The starting design, an 80-residue minibinder, lay against a phosphotransferase from Actinomycetes, gripping it with two loops and two long helices.

Target sequence: MVFTDHQLSGVIDWDTASPGPRIWDLAYLAYRLVPLVGPGNPDVEGHSLSESARRLRLLCDAYGHGCEPEAVILVAVDRLRDLARFTAERATGEHDPLRSHVNIYLQDANWIATHAETLAP

Starting binder sequence: PQYYFVNYASLASIPLRTVDDLEDLKAIIKLMEGFAELLAHFYENRDDMTPEQIERFFEEMDELDRKFIEAFREIRKRAQ

Folding the sequences together gives this model.
């Protein structure tokens, strides 16, 4: 198998692939690239809300097709809540470390929803 | 419409906030769309694909994955 030669080969997690609209992938990319994360997420690095809004607009401009930051925000909230459910279904036992990821996704989804107007003025 | 999840491990190891150039973002999005198109084709046709077609699908996915990693490495170099 080609994948046996590339231990860190994937940007794609094959176990999480599913059909749906392409903005679904864009929204997850926005979550990671802007990033669209709250203060409790270890990936936060002091980004202001205005810097996050600027970067989200830049990503939407790069995507094109009339994509608006507000649409990406709405899909990102839905995507993170769906990812939390998917992750929770895969967790085994009460102390599975995957459960901490579930909480992070839900906290970020709530943070994005709370700040949507500032992120997508 | 078809969609597919991006692998978290490679993205987590890259300081993504340094991607601030419009052309770099367009290139990353084009690669993401390439993944989405290959995956959509695979999931729509997998029951009818020959072993040779499946092998070519994985080879194309691996090539896109290498391009993705290289694009982030080049962006990271310029940001430093």
């Amino acid at each position: 198998m080609v994948f046996t030669d590339h231990q860190l080969s994937g940007v794609i997690d094959w176990d999480t692939a599913s059909p749906g609209p392409r903005i679904w992938d864009l929204a997850y990319l926005a979550y990671r690239l802007v990033p669209l994360v709250g203060p409790g997420n270890p990936d936060v690095e002091g980004h202001s809300l205005s810097e996050s809004a600027r970067r989200l607009r830049l990503l939407c401009d790069a995507y094109g097709h009339g994509c608006e930051p507000e649409a990406v925000i709405l899909v990102a909230v839905d995507r993170l809540r769906d990812l939390a459910r998917f992750t929770a279904e895969r967790a085994t036992g009460e102390h599975d470390p995957l459960r901490s990821h579930v909480n992070i996704y839900l906290q970020d989804a709530n943070w994005i929803a709370t700040h949507a107007e500032t992120l997508a003025p | 419409p078809q969609y597919y999840f991006v692998n978290y491990a490679s993205l987590a190891s890259i300081p993504l906030r340094t991607v601030d150039d419009l052309e770099d973002l367009k290139a990353i999005i084009k690669l993401m769309e390439g993944f989405a198109e290959l995956l959509a084709h695979f999931y729509e046709n997998r029951d009818d694909m020959t072993p040779e077609q499946i092998e070519r699908f994985f080879e194309e996915m691996d090539e896109l994955d290498r391009k993705f990693i290289e694009a982030f490495r080049e962006i990271r170099k310029r940001a430093q």

The binder's N-terminal loop ran along target residues Thr16 to Arg22, while a later loop reached target Arg32, Leu33 and Arg55. Helix 2 covered a hydrophobic patch formed by target Leu58, Leu59, Ala62 and Tyr63, and helix 3 rested on target Val11 and Trp14. Nothing was measured in a laboratory: every structure and outcome came from computational prediction. Each step edited the binder and was judged against the best design so far, the incumbent.

Step 1 combined Asp20Thr and Leu22Ile. Asp20 had formed salt bridges with target Arg54 and Arg55 while sitting near the like-charged Glu51, and Leu22 had touched target Leu58, Asp61 and Ala62. Predicted binding was essentially unchanged, so the incumbent stayed. Thr20 only grazed Arg55, and Ile22 kept just Ala62. Relief from charge repulsion may have offset the lost attraction.

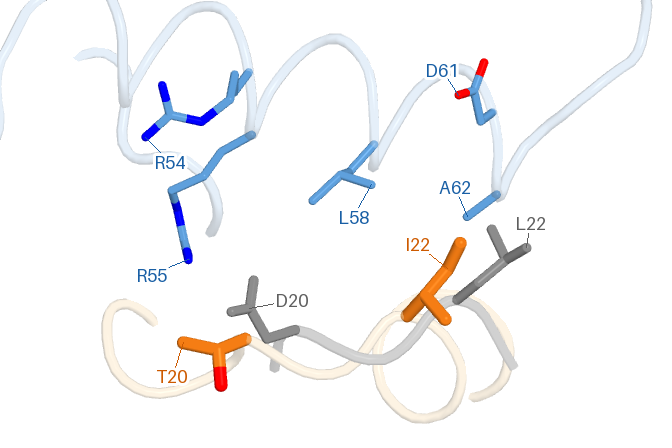
Asp20Thr and Leu22Ile near target Arg54, Arg55, Leu58 and Ala62, with old side chains gray, new ones orange and target residues blue. These views use one predicted model apiece and draw its polar contacts as dashes; some don't hold up in repeat predictions, and the text doesn't count them.

Step 2 made Leu16Gly and Asp21Ser. Leu16 had packed against target Arg32 and Leu33, its backbone hydrogen-bonding to target Arg55; Asp21 had no stable contact. The result was a far better predicted binder and became the incumbent. Gly16 made no lasting contact and Ser21 brushed target Leu58, but binder Arg17 now lay against target Arg32 and formed a salt bridge with target Asp43. Glycine's flexibility may have let the loop resettle, although neither edit was tested alone.

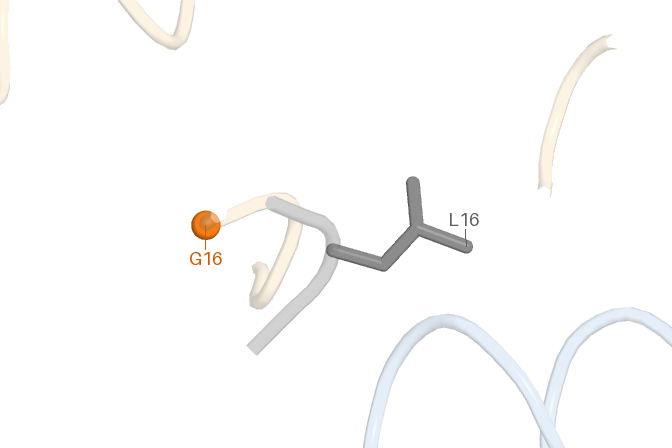
Leu16Gly, with the old binder overlaid on the new pose and no target residue near enough to draw.

In step 3, Phe5Tyr accompanied Gly16Pro. Phe5 had touched target Ser18 and shared a backbone hydrogen bond with it, while Gly16 was free of the target. The pair underperformed in silico and was dropped. Tyr5 added target Pro19, Gly20, Trp24 and Arg79, but Pro16 scarcely reached target Arg32, and binder Arg17 lost its packing there. Proline may have restricted a loop that needed freedom.

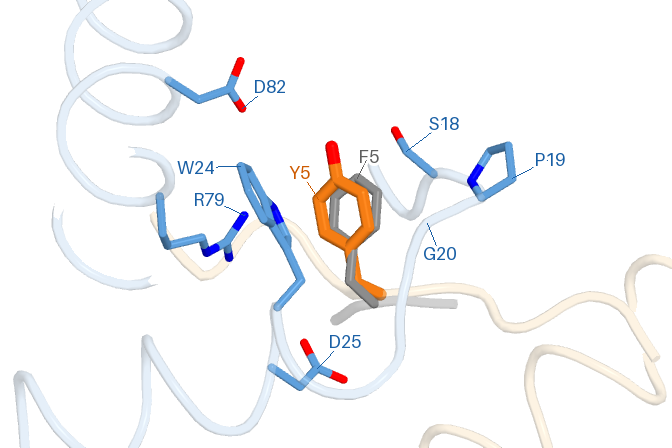
Phe5Tyr among target Ser18, Pro19, Gly20, Trp24 and Arg79.

Step 4 paired Phe5Tyr with Gln2Thr. Phe5 again started on target Ser18, and Gln2 had skimmed target Gly20 and Pro21. The calculation was indifferent, leaving the incumbent in place. Thr2 met target Pro19, and Tyr5 spread onto Pro19, Gly20 and Trp24. This hinted that proline had caused the previous setback, though Arg17 lost the same packing here.

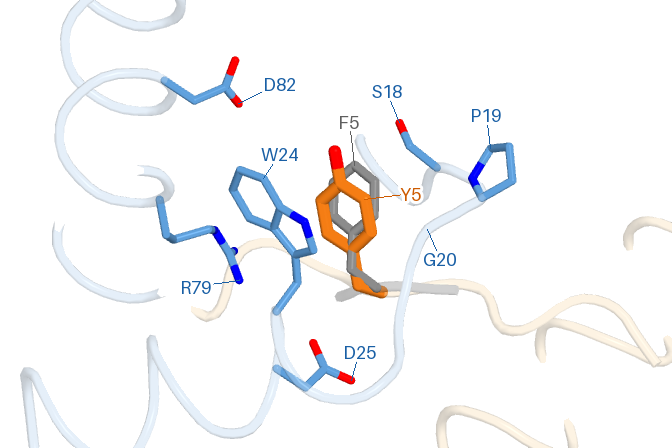
Phe5Tyr beside target Ser18, Pro19, Gly20 and Trp24.

Step 5 brought together Phe5Tyr, Leu25Phe and Phe42Tyr. Phe5 had rested on target Ser18, Leu25 on target Leu58 and Leu59, and Phe42 on nothing consistently. These edits were predicted to stabilize the complex, and all were carried forward. Tyr5 made its broader contacts again, Phe25 added target Arg55, and Tyr42 reached target Trp14. A larger ring plausibly covered the leucine patch more fully, but the credit could not be divided.

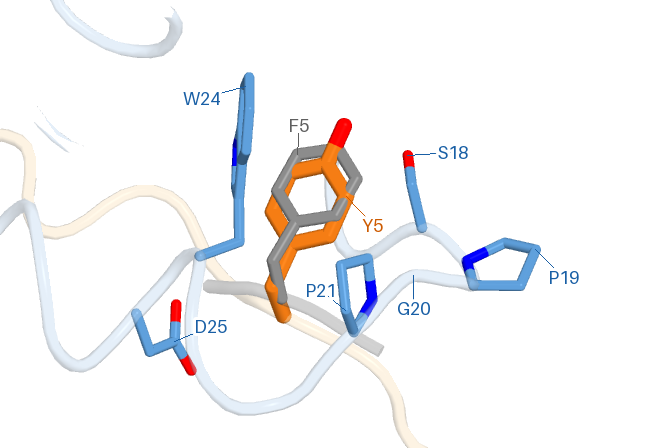
Phe5Tyr with target Ser18 through Pro21, Trp24 and Asp25.

Step 6 tried Asp65Pro in helix 3. Asp65 had touched target Gly10 and Val11 and hydrogen-bonded to the backbone of Val11 and Ile12. Computed binding held level, and the edit was not kept. Pro65 made no steady contact and the pose shifted. Proline usually strains a helix, so the contacts left this tolerance unexplained.

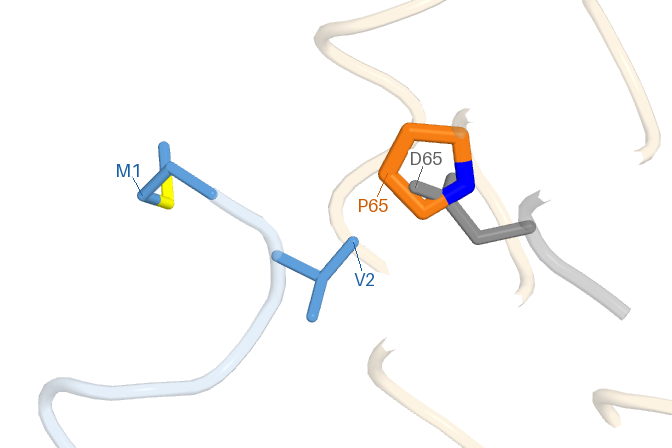
Asp65Pro near target Met1 and Val2, with the old binder overlaid on the new pose.

Step 7 introduced Val19Leu, Glu33Gln and Asp65Glu. Val19 had packed and made a backbone hydrogen bond with target Leu33, Glu33 had formed a salt bridge with target Arg22, and Asp65 had bonded to the target backbone at Val11 and Ile12. The calculation strongly disfavored the set, which was discarded. Leu19 still touched Leu33, but its backbone bonded to target Arg55 instead. Neutral Gln33 lost the salt bridge, Glu65 merely touched Val11, and binder Arg17 parted from target Asp43. Any of these polar losses could have contributed.

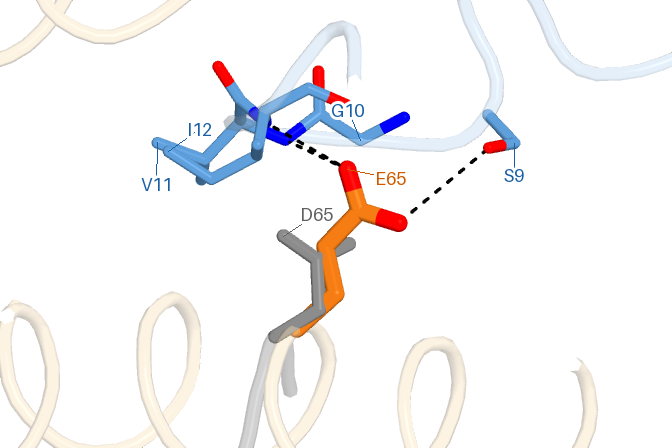
Asp65Glu beside target Ser9, Gly10, Val11 and Ile12.

The edits of step 8 were Phe25Gln and Leu39Tyr. Phe25 had covered target Arg55, Leu58 and Leu59, and Leu39 had touched target Ala17. This was a much poorer predicted binder, so the incumbent stood. Gln25 left Arg55, stayed on the leucines and bonded to Leu59's backbone, while Tyr39 added target Trp14. A polar amide was probably a poor substitute for a ring on this greasy surface, though Tyr39 may share the blame.

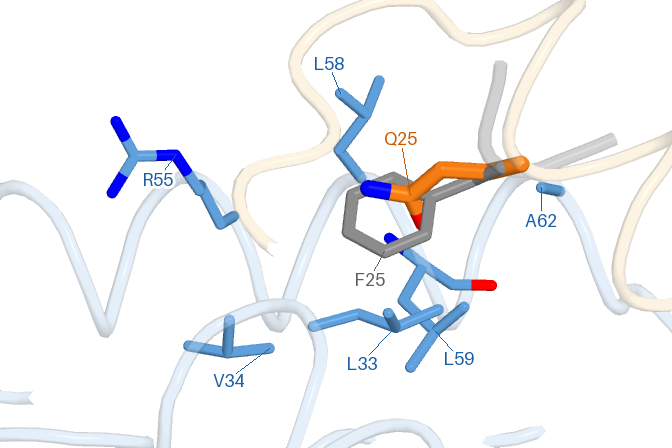
Phe25Gln against target Leu33, Arg55, Leu58 and Leu59.

Step 9 tested Ile29Val in helix 2, where isoleucine had contacted target Leu26, Leu59, Ala62 and Tyr63. No change in affinity was expected, and the incumbent remained. Val29 retained only Tyr63, suggesting that isoleucine's wider packing brought little net benefit.

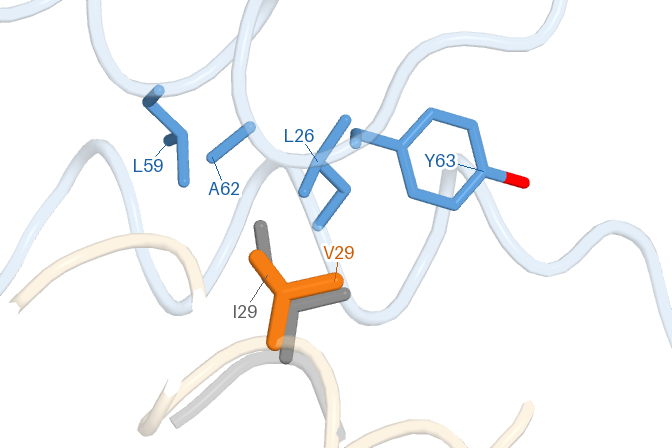
Ile29Val facing target Leu26, Leu59, Ala62 and Tyr63.

Step 10 made Asp62Glu, at a helix 3 position without steady target contact. The variant tied with the incumbent in silico and was set aside. Glu62 just brushed target His6, as might be expected of a conservative edit at the interface's edge.

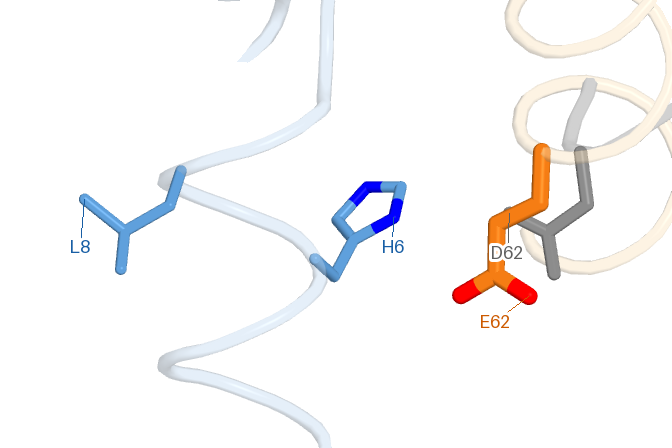
Asp62Glu near target His6 and Leu8.

Step 11 applied Asp65Tyr to the aspartate that bonded to the backbone of target Val11 and Ile12. The edit was expected to reduce affinity and was rejected. Tyr65 touched only Val11, and binder Leu11 and Arg17 slipped off target Arg32 and Leu33, respectively. Since proline had shed the same hydrogen bonds without penalty, the ring's bulk was the likelier problem.

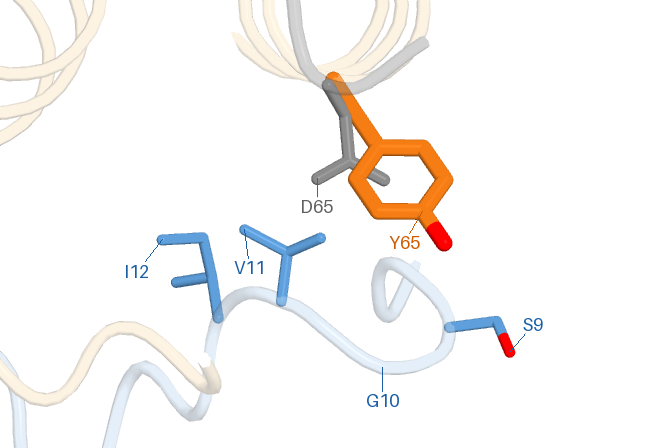
Asp65Tyr alongside target Ser9 through Ile12.

In step 12, Phe58Tyr altered a ring lying on target His6 and Trp14. The prediction hardly moved, and phenylalanine was retained. Tyr58 kept Trp14 but lost His6; its hydroxyl apparently offered nothing useful.

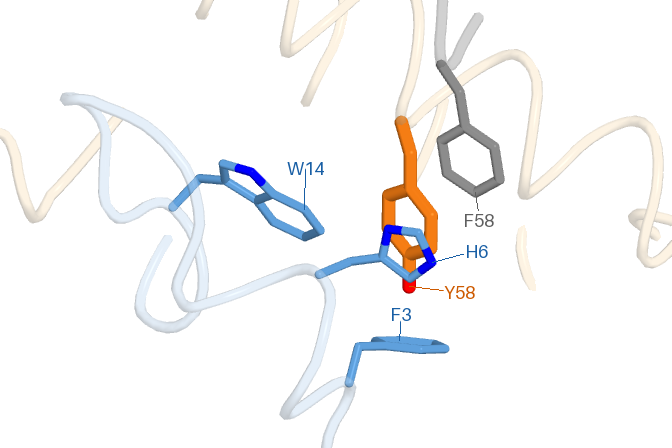
Phe58Tyr next to target Phe3, His6 and Trp14.

Step 13 joined Glu33Asp with Phe58Leu. Glu33 had paired with target Arg22, and Phe58 with target His6 and Trp14. The complex was predicted to be about equally stable, so neither edit was adopted. Asp33 preserved the salt bridge and Leu58 still touched Trp14. Charge at 33 and hydrophobicity at 58 seemed to matter more than exact shape.

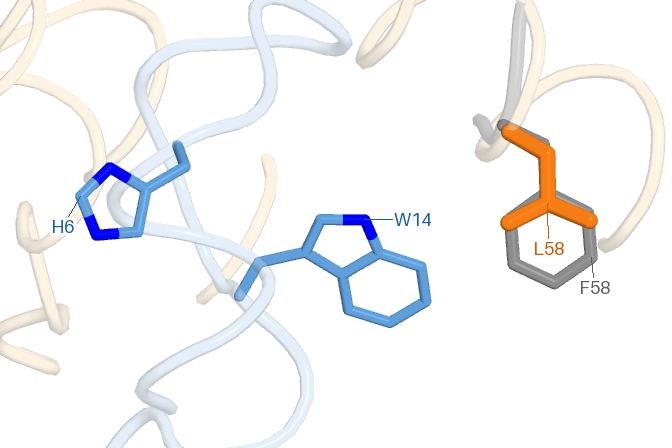
Phe58Leu with target His6 and Trp14.

Step 14 comprised Asp20Asn and Phe68Tyr. Asp20 had bridged to target Arg54 and Arg55 near Glu51, and Phe68 had touched target Val11. The calculation showed no preference, and the incumbent continued. Asn20 hydrogen-bonded to Arg55, while Tyr68 stayed on Val11. As with threonine earlier, the charge at 20 looked dispensable.

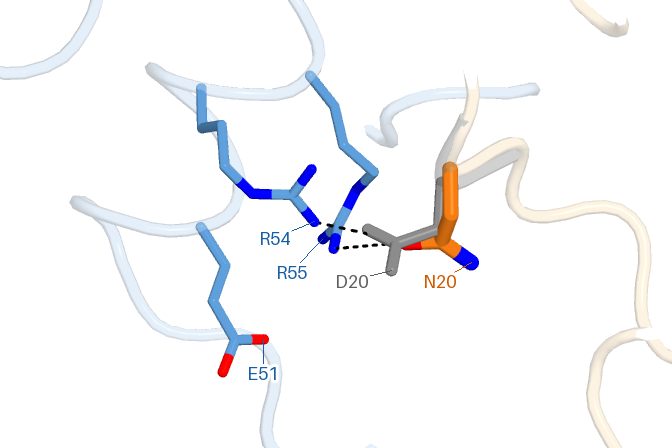
Asp20Asn near target Glu51, Arg54 and Arg55.

Step 15 examined Tyr4Phe, whose tyrosine had rested on target Ser18 and Pro19. Modelled binding was comparable, and the edit was not taken up. Phe4 traded that packing for a backbone hydrogen bond with Ser18, so the hydroxyl seemed unnecessary.

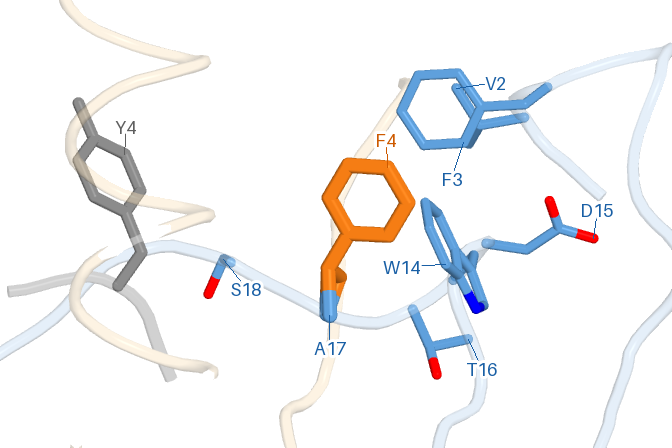
Tyr4Phe near target Trp14 through Ser18, with the old binder overlaid on the new pose.

Step 16 combined Val6Leu, Tyr8Pro and Asp65Glu. Val6 had touched target Ile12 and bonded through its backbone to target Asp25. Tyr8 had lain on target Asp25 and Tyr28, and Asp65 had bonded to target Val11 and Ile12. The design underperformed in silico and went no further. Leu6 kept its bond and packed on Asp25 and target Leu29, Pro8 held only Tyr28, and Glu65 lost contact. Removing the ring at 8 may have loosened the loop, but no edit was isolated.

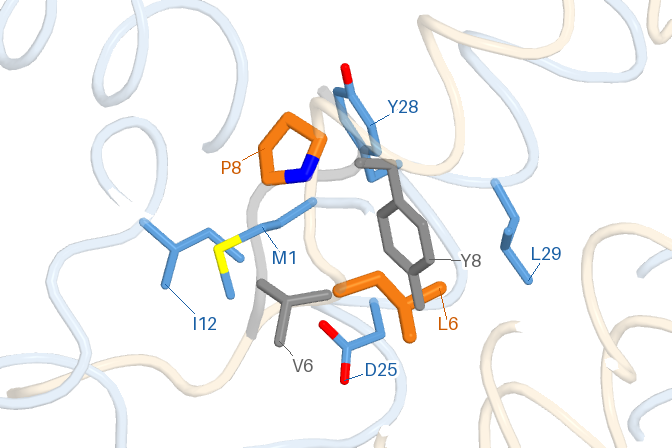
Val6Leu and Tyr8Pro near target Ile12, Asp25, Tyr28 and Leu29, with the old binder overlaid on the new pose.

Step 17 made Ile29Ala, replacing the side chain that met target Leu26, Leu59, Ala62 and Tyr63. The edit was expected to enhance affinity, and this design became the incumbent. Ala29 kept Ala62 and Tyr63. Elsewhere, binder Tyr5 reached target Pro21, Asn7 bonded through its backbone to target Asp25, and Leu11 met target Leu29, although Asp20 lost its salt bridge to target Arg54. Alanine may have let the helix settle in a way that valine, still branched like isoleucine, had not.

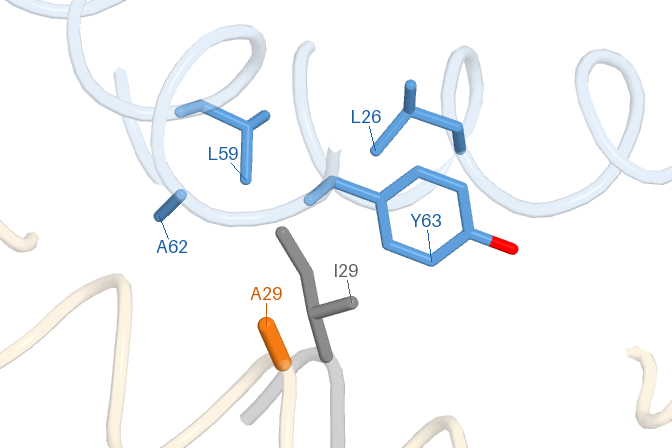
Ile29Ala opposite target Leu26, Leu59, Ala62 and Tyr63.

Step 18 paired Ala9Tyr with Phe25Tyr. Ala9 had grazed target Val11 and Tyr28, while Phe25 had packed on target Leu33, Arg55, Leu58 and Leu59. The pair was predicted to destabilize the complex greatly and was abandoned. Tyr9 reached target Leu83, Phe86 and Thr87, and Tyr25 lost Leu33. Binder Tyr5 and Asn7 also gave up their recent gains. Bulk at 9 may have displaced the loop, or the hydroxyl at 25 may have suited the leucines poorly.

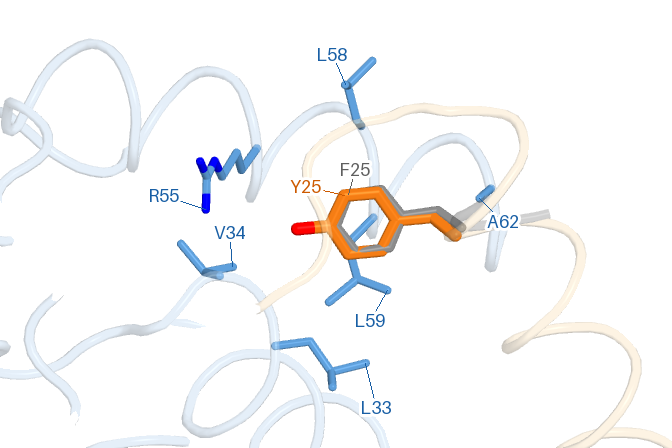
Phe25Tyr among target Leu33, Arg55, Leu58 and Leu59.

Step 19 introduced Tyr8Pro and Thr18Leu. Tyr8 had covered target Asp25, Tyr28 and Leu29. Thr18 had touched target Leu33, Pro35 and Glu45, hydrogen-bonding to the glutamate. The variant was heavily disfavored by the calculation, and the incumbent held. Neither new residue kept a stable contact, and the pose shifted. Losing an aromatic surface and a hydrogen-bonding hydroxyl together probably unseated both loops.

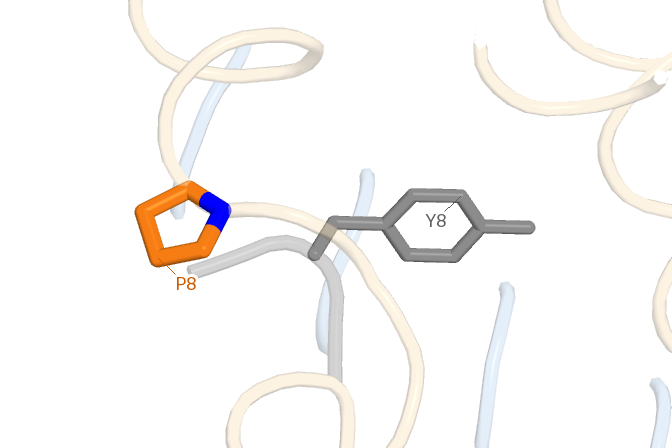
Tyr8Pro, with the old binder overlaid on the new pose and no target residue within drawing range.

The best design overall came from step 17 and carried Phe5Tyr, Leu16Gly, Asp21Ser, Leu25Phe, Ile29Ala and Phe42Tyr. It was a far better predicted binder than the start, with a confidently modelled interface.

Final binder sequence: PQYYYVNYASLASIPGRTVDSLEDFKAIAKLMEGFAELLAHYYENRDDMTPEQIERFFEEMDELDRKFIEAFREIRKRAQ

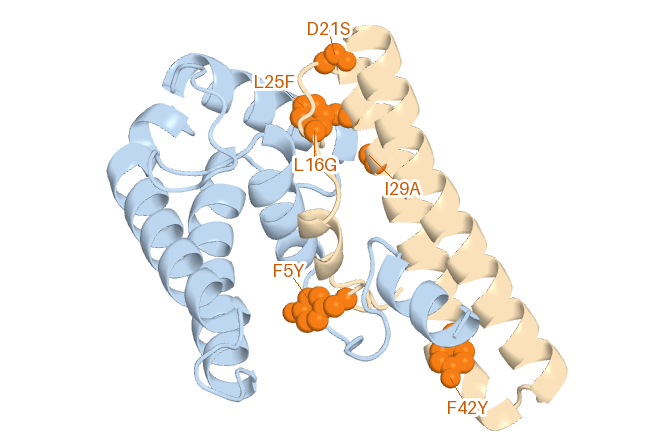
The final complex, with the target pale blue, the binder pale orange and side chains differing from the start as orange spheres.

For this target, the predictions favored an N-terminal loop with aromatic residues at binder positions 3, 5 and 8, lying along target Ser18 to Leu29 and secured by backbone hydrogen bonds. In the later loop they favored Gly16 and Ser21, with Arg17 facing target Asp43, Thr18 bonding to target Glu45, and Val19 on target Leu33. Helix 2 did best with phenylalanine at 25 over target Leu58 and Leu59, a small alanine at 29 against target Ala62 and Tyr63, and an acid at 33 for target Arg22. Binder position 58 accepted several hydrophobic side chains against target Trp14, and positions 4, 20 and 62 tolerated modest edits.

The calculations argued against tyrosine at binder position 65. With less certainty, because these edits came in combinations, they also disfavored proline at 8 or 16, bulk at 9, leucine at 18 or 19, polar groups at 25 and loss of the charge at 33.